# Side-chain changes in a minibinder against a bacterial SRPBCC family protein

A tyrosine near the start of a helix is the most distinctive residue of the site studied here, offering a partner both an aromatic face and a backbone able to accept or donate a hydrogen bond. It belongs to the target, a bacterial SRPBCC family protein, which was paired with a 64-residue minibinder of three helices. All structures and outcomes described here were computed, and none was tested by experiment.

Target sequence: MAVLNVHERRIPAPAERVGALLDGLAGDDDPLWPLATWPRMGFDRGLRVGSRGGHGPIGYSVTDYVPGRWVRFRFSAPSGFDGYHEFTVGPEEEGGTVLRHVIAMRLHGSARLSWPLAFRWLHDALLEECLDRAVLAFEPARRGRRTWSPYVRLLRCLTSQTAARGKRSTPETWSCPTPAAREASASSASGR

Starting binder sequence: MKFNFKNLKEFARKFYKDPDVREDFKAKVKEPFGVDDLDDDELEELFVEVIAELLKKFYGLEDD

Predicted complex (target, then binder):
């Protein structure tokens, strides 16, 4: 199964400044990756070709890096993710600079189900938050309230309870959403 | 919880009773699969399998 997944946003800033966000990726104060709400991206040697790392259960290595312009990662986990993902910074144009993220891969084995049923939706939410942060870095008045849809909230909750601190929980100790009590927030999140 | 693998699917099924979760899941699966073809029972079982599998893999319950 082939996957092409694209997230992009015109960021209201010159290309050089958007490129600086890209170069901060996986750093201590990562300006792009949403550290407060998602597992951080990290690598054993930072953003340099050959570094290995990932975020949460997703593993990948850096295969290409042109500072301020492009970074590409090849997946190493989960099993069956056969391909790459990348950030690119486009040329400066009227209205700003396009920041784009692409996944291009073939899916093998159980990944043919786990991607479209679970990981894709976590990925889509994460990347839209990355792009929101990029906009807010230059237009803080644009701050809106993006919340996760109900299924994404469940997936996040379940996967965050499995972190490498992993001995900490059983299902009874999870803080995952219960039915109905938070309907107002969930309705806003859906934006449907 | 008296936690075991038989209870994982029952635990997962509780989340499907939330109409906001259920409707969001149904909308999301329609996009990649074009699921005019799955009935409500099939959609529920698909959800239960996905959630139970995530629970198995990520809580160290392993199970082969």

In the starting model, the binder's second helix lay against that tyrosine, Y151, and the target's P116, L117, R120, W121, S149 and P150. The third helix ran from the target's L117 towards L158 and T162, while the first reached L154 and W174. Each trial altered the parent sequence, meaning the best design up to that point, and was compared with it.

1. I51K and Y59R, made together in the third helix, greatly reduced predicted binding. In the parent, I51 had rested against the target's L158, while Y59 had hydrogen-bonded to the L158 backbone and touched Q161, T162 and W174. The variant gave no reliable pose. Placing positive charges beside a leucine and a tryptophan plausibly spoiled a hydrophobic patch, although the effects of the two changes could not be separated.

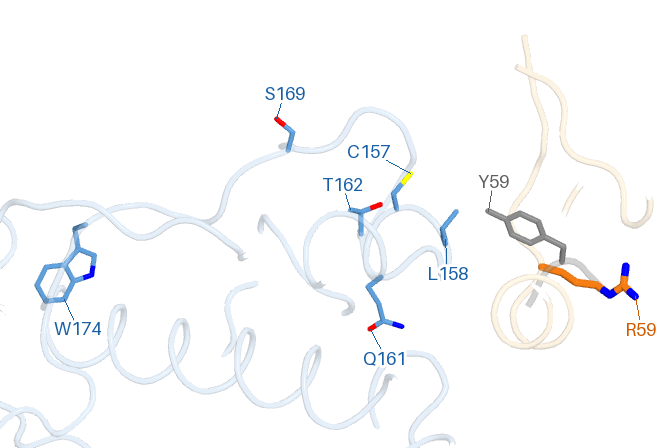
Y59R near the target's L158, Q161, T162 and W174, with the old side chain in gray, the new one in orange and target residues in blue. Dashes in these pictures mark polar contacts in a single prediction; the discussion ignores those that don't recur across predictions.

2. With D24E and Y59F, predicted affinity decreased sharply, and again the binder could not be placed with confidence. D24, in the second helix, had lain against the target's P150 and Y151 and hydrogen-bonded to S149 and the Y151 backbone. Glutamate keeps the charge but carries it farther out, while phenylalanine lacks the hydroxyl of Y59. Either change might have broken a closely fitted hydrogen bond.

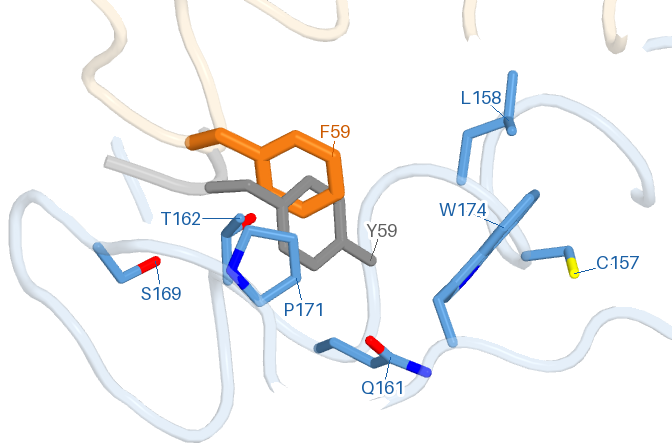
Y59F beside the target's L158, Q161, T162 and W174.

3. L54F, in the third helix, produced a better predicted binder. The leucine had only grazed the target's A118 and L155, whereas the phenylalanine settled among A118, F119, L122, L155 and T159. The larger ring appeared to fill a hydrophobic hollow that leucine had left partly empty. The pose shifted, bringing the binder's F11 and F15 against the target's L158 and I51 against Y151, while F58 stopped resting on T162. This variant became the parent sequence.

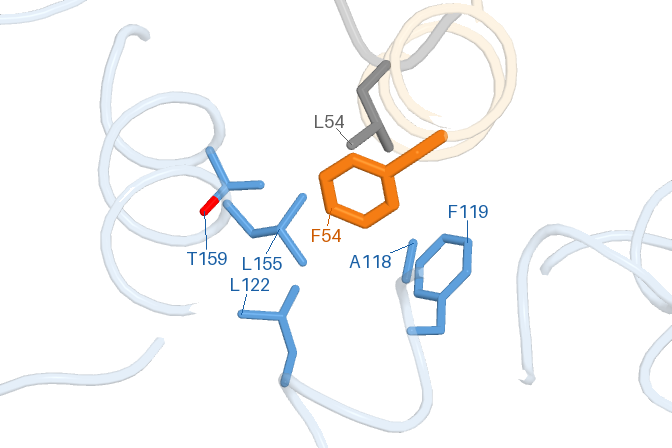
L54F among the target's A118, F119, L122, L155 and T159.

4. The second-helix pair V21W and E31L lowered predicted affinity by a wide margin. W21 kept the valine's contacts with the target's P150 and L154 and added a hydrogen bond to the P150 backbone. L31 still touched the target's W121 but could not form the glutamate's salt bridge with R120. The lost charge pair was one possible cause and the bulk of the tryptophan another, but neither change was tried alone.

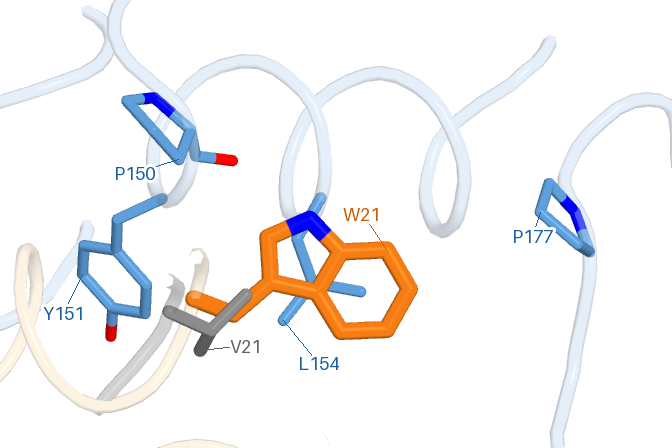
V21W next to the target's P150, Y151 and L154.

5. Predicted binding was essentially unchanged by E31D. Like the glutamate, the aspartate formed a salt bridge with the target's R120 and lay against W121. Either length of acidic side chain evidently served here, perhaps because arginine is flexible enough to meet both. The parent sequence was kept.

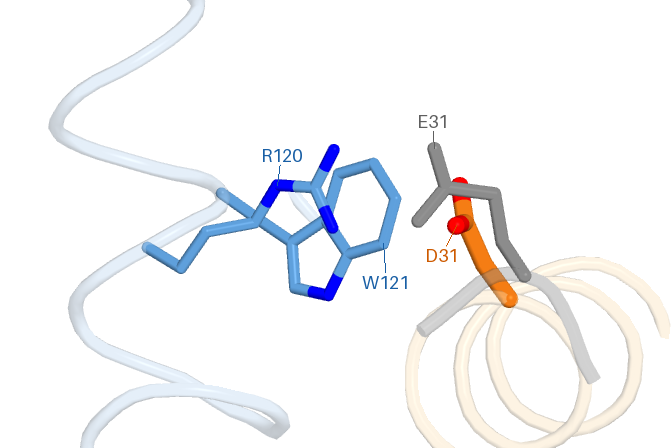
E31D with the target's R120 and W121.

6. F11S, in the first helix, left predicted affinity about where it had been. The phenylalanine had touched the target's L158, and the serine found no lasting partner. As the pose shifted, the binder's F15 met the target's C176 and Y59 came against Q161. These contacts may have compensated, or the ring at position 11 may have contributed little. The change was not carried forward.

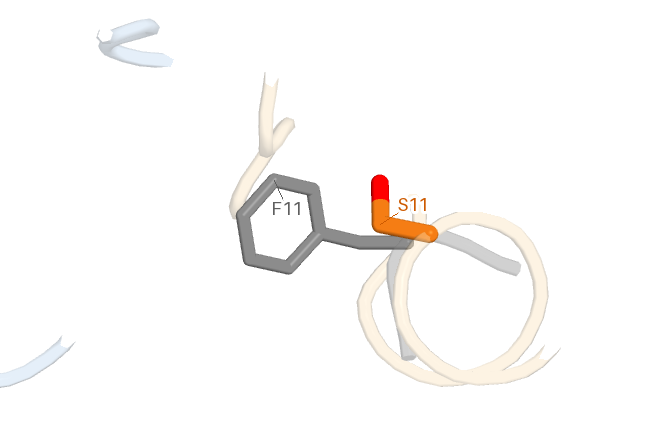
F11S, with the old binder laid onto the new pose and no target residue near enough to be drawn.

7. K28W, in the second helix, made a far poorer predicted binder. The lysine had stretched along the target's W121 and Y151 and hydrogen-bonded to S149, using both its hydrocarbon stem and its polar tip. No dependable pose emerged with tryptophan, whose broad, rigid ring was probably unable to reproduce that combination.

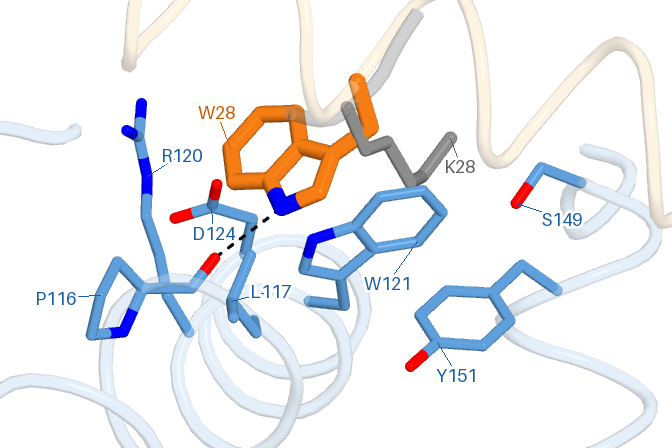
K28W amid the target's R120, W121, S149 and Y151.

8. Combining D24Y with F33V in the second helix strongly reduced predicted binding. Y24 touched only the target's P150, having lost the aspartate's hydrogen bonds to S149 and the Y151 backbone. V33 kept the phenylalanine's contact with the target's L117 but no longer reached P116. In the shifted pose, the binder's D20 and V21 left P150 and K28 lost its bond to S149, although K57 gained contacts with the target's P78 and S79. The polar network around S149 seemed to have come apart, but the smaller side chain at position 33 may also have contributed.

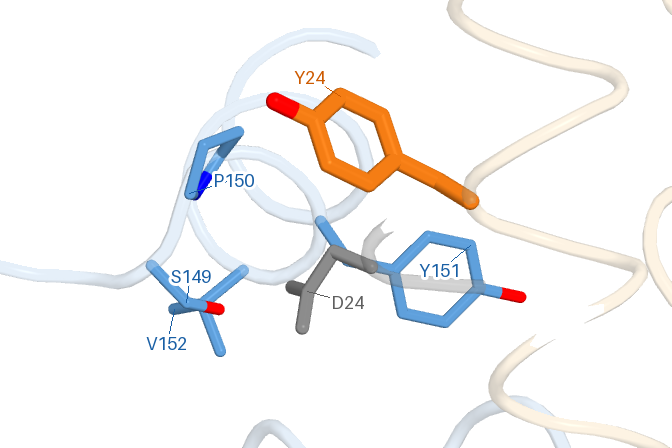
D24Y near the target's S149, P150 and Y151.

9. D20E in the second helix and L55I in the third had no appreciable net effect on predicted affinity. E20 stayed against the target's P150 but approached the like charge of E183. I55 retained the leucine's contact with the target's L158 and added W174. The binder's N-terminus also engaged, with M1 and F3 forming backbone hydrogen bonds to the target's C176 and W174, respectively, and F3 touching L158. Meanwhile the binder's F11 and F15 left L158, and I51 left Y151. Gains and losses may have cancelled, and the parent sequence stood.

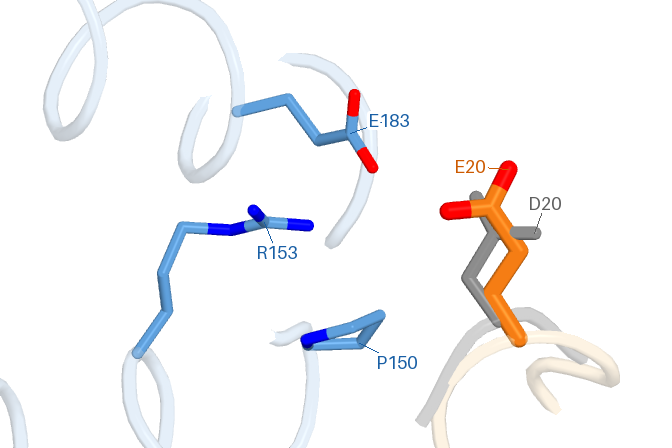
D20E with the target's P150, R153 and E183.

10. After K28L, predicted affinity fell steeply, and the complex had no trustworthy pose. Leucine could in principle have replaced some of the lysine's nonpolar contact with the target's W121 and Y151, but not its hydrogen bond to S149. Together with K28W, this suggested that hydrophobicity was not enough at this position, and that the reach and polar tip of lysine mattered.

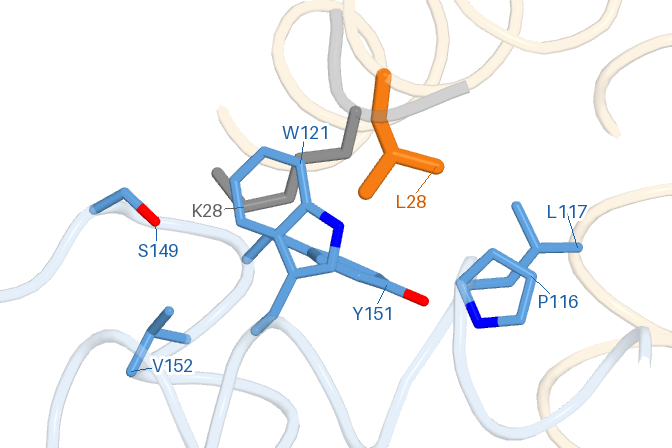
K28L beside the target's W121, S149 and Y151.

11. L55I on its own gave neither a better nor a poorer predicted binder. Both isomers leaned on the target's L158. The N-terminal contacts of trial 9 reappeared, while the binder's F11 again left L158 and I51 left Y151. The position seemed to tolerate either branching pattern, and the similar result in trial 9 implied that D20E had mattered little. Leucine was retained.

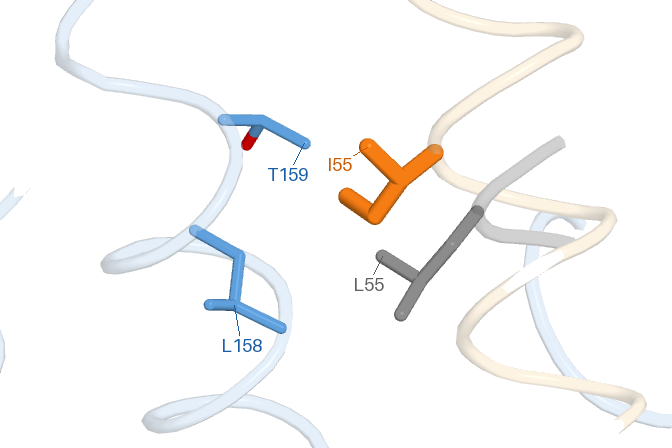
L55I next to the target's L158 and T159.

12. K14W, in the first helix, reduced predicted binding. The lysine had had no consistent target partner, whereas the tryptophan touched the target's T178, and the binder's M1 and F3 made the contacts seen in trial 9. These additions did not explain the decline, but they showed that a larger set of contacts need not mean a better predicted interface.

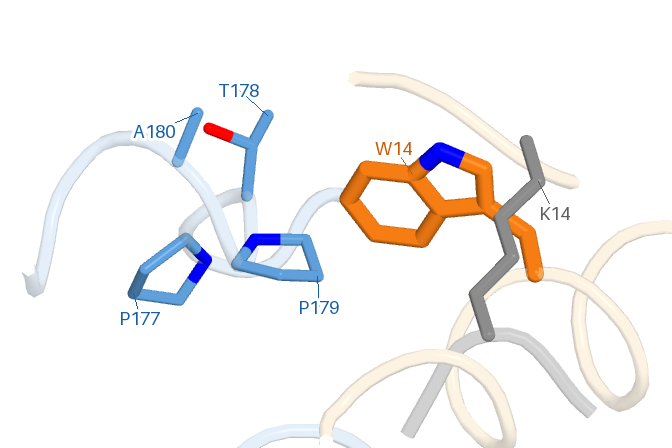
K14W near the target's P177, T178, P179 and A180.

13. Predicted affinity increased with F58W, in the third helix. The phenylalanine had contacted the target's P57 and T159, and the tryptophan kept both while extending to F119 and L122. Lying one helical turn from the binder's F54, the larger ring probably covered more of the same hydrophobic hollow. The variant was adopted as the parent sequence.

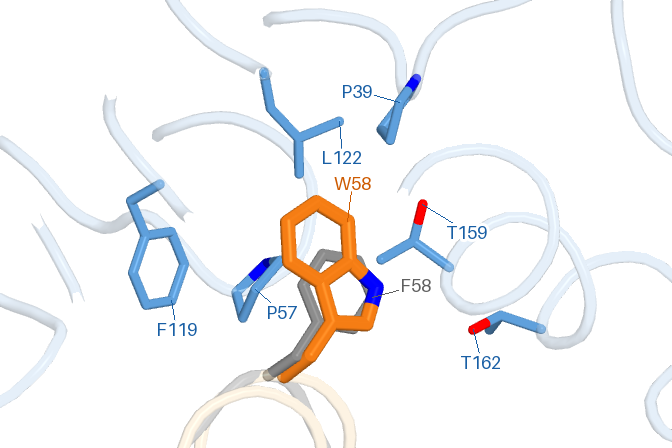
F58W among the target's P57, F119, L122 and T159.

14. P32S in the second helix and K57E in the third together improved predicted binding. S32 preserved the proline's contact with the target's P116 and added a hydrogen bond to its backbone. K57 had hydrogen-bonded to the target's S110 and brushed S114 and F119, whereas E57 bonded to both serines and stayed against F119. Elsewhere, the binder's F15, F25 and V50 gained contacts with the target's C176, L117 and L113, respectively, while W58 lost L122. The new hydrogen bonds offered a reasonable explanation, though neither change could be credited individually. Both entered the parent sequence.

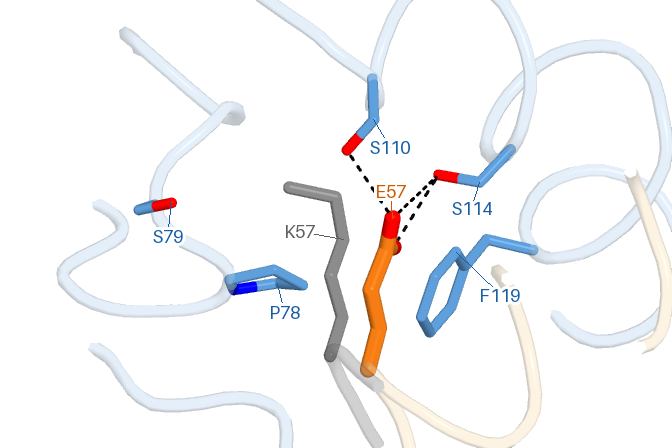
K57E with the target's S110, S114 and F119.

15. F15Y, in the first helix, made no real difference to predicted binding. The tyrosine kept the phenylalanine's contacts with the target's L154 and C176 and hydrogen-bonded to the C176 backbone, but it lost L158. The binder's Y59 also ceased to rest against the target's Q161. The added bond apparently did no more than offset these losses, and phenylalanine was kept.

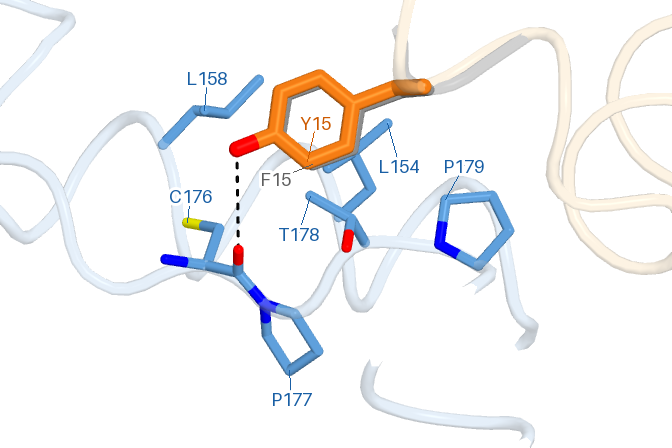
F15Y beside the target's L154, L158 and C176.

The best design overall was that of trial 14, which carried P32S, L54F, K57E and F58W. It was a far better predicted binder than the starting sequence, and its interface was modelled with confidence.

Final binder sequence: MKFNFKNLKEFARKFYKDPDVREDFKAKVKESFGVDDLDDDELEELFVEVIAEFLKEWYGLEDD

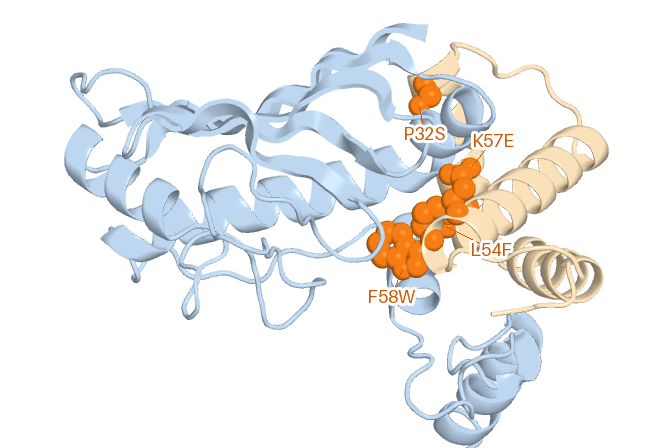
The final complex, with the target in pale blue, the binder in pale orange and the side chains that differ from the start as orange spheres.

Taken together, the predictions favored large aromatic side chains at binder positions 54 and 58, facing the hydrophobic surface around the target's F119, L122 and T159. They also favored a precise polar fit at the target's S149 and Y151, supplied by the binder's K28 and probably D24. Serine at position 32 and glutamate at 57 were favored as a pair, hydrogen-bonding to the target's P116 backbone and to S110 and S114, respectively. Either acidic residue suited position 31, opposite the target's R120, while positions 11, 15, 20 and 55 tolerated the substitutions tried.

The predictions argued most directly against a hydrophobic replacement for the binder's K28 and, less strongly, against tryptophan at position 14. On the less certain evidence of paired changes, they also favored keeping the binder's D24, V21, F33, I51 and Y59, preserving the negative charge at position 31, and avoiding positive charges beside the target's L158.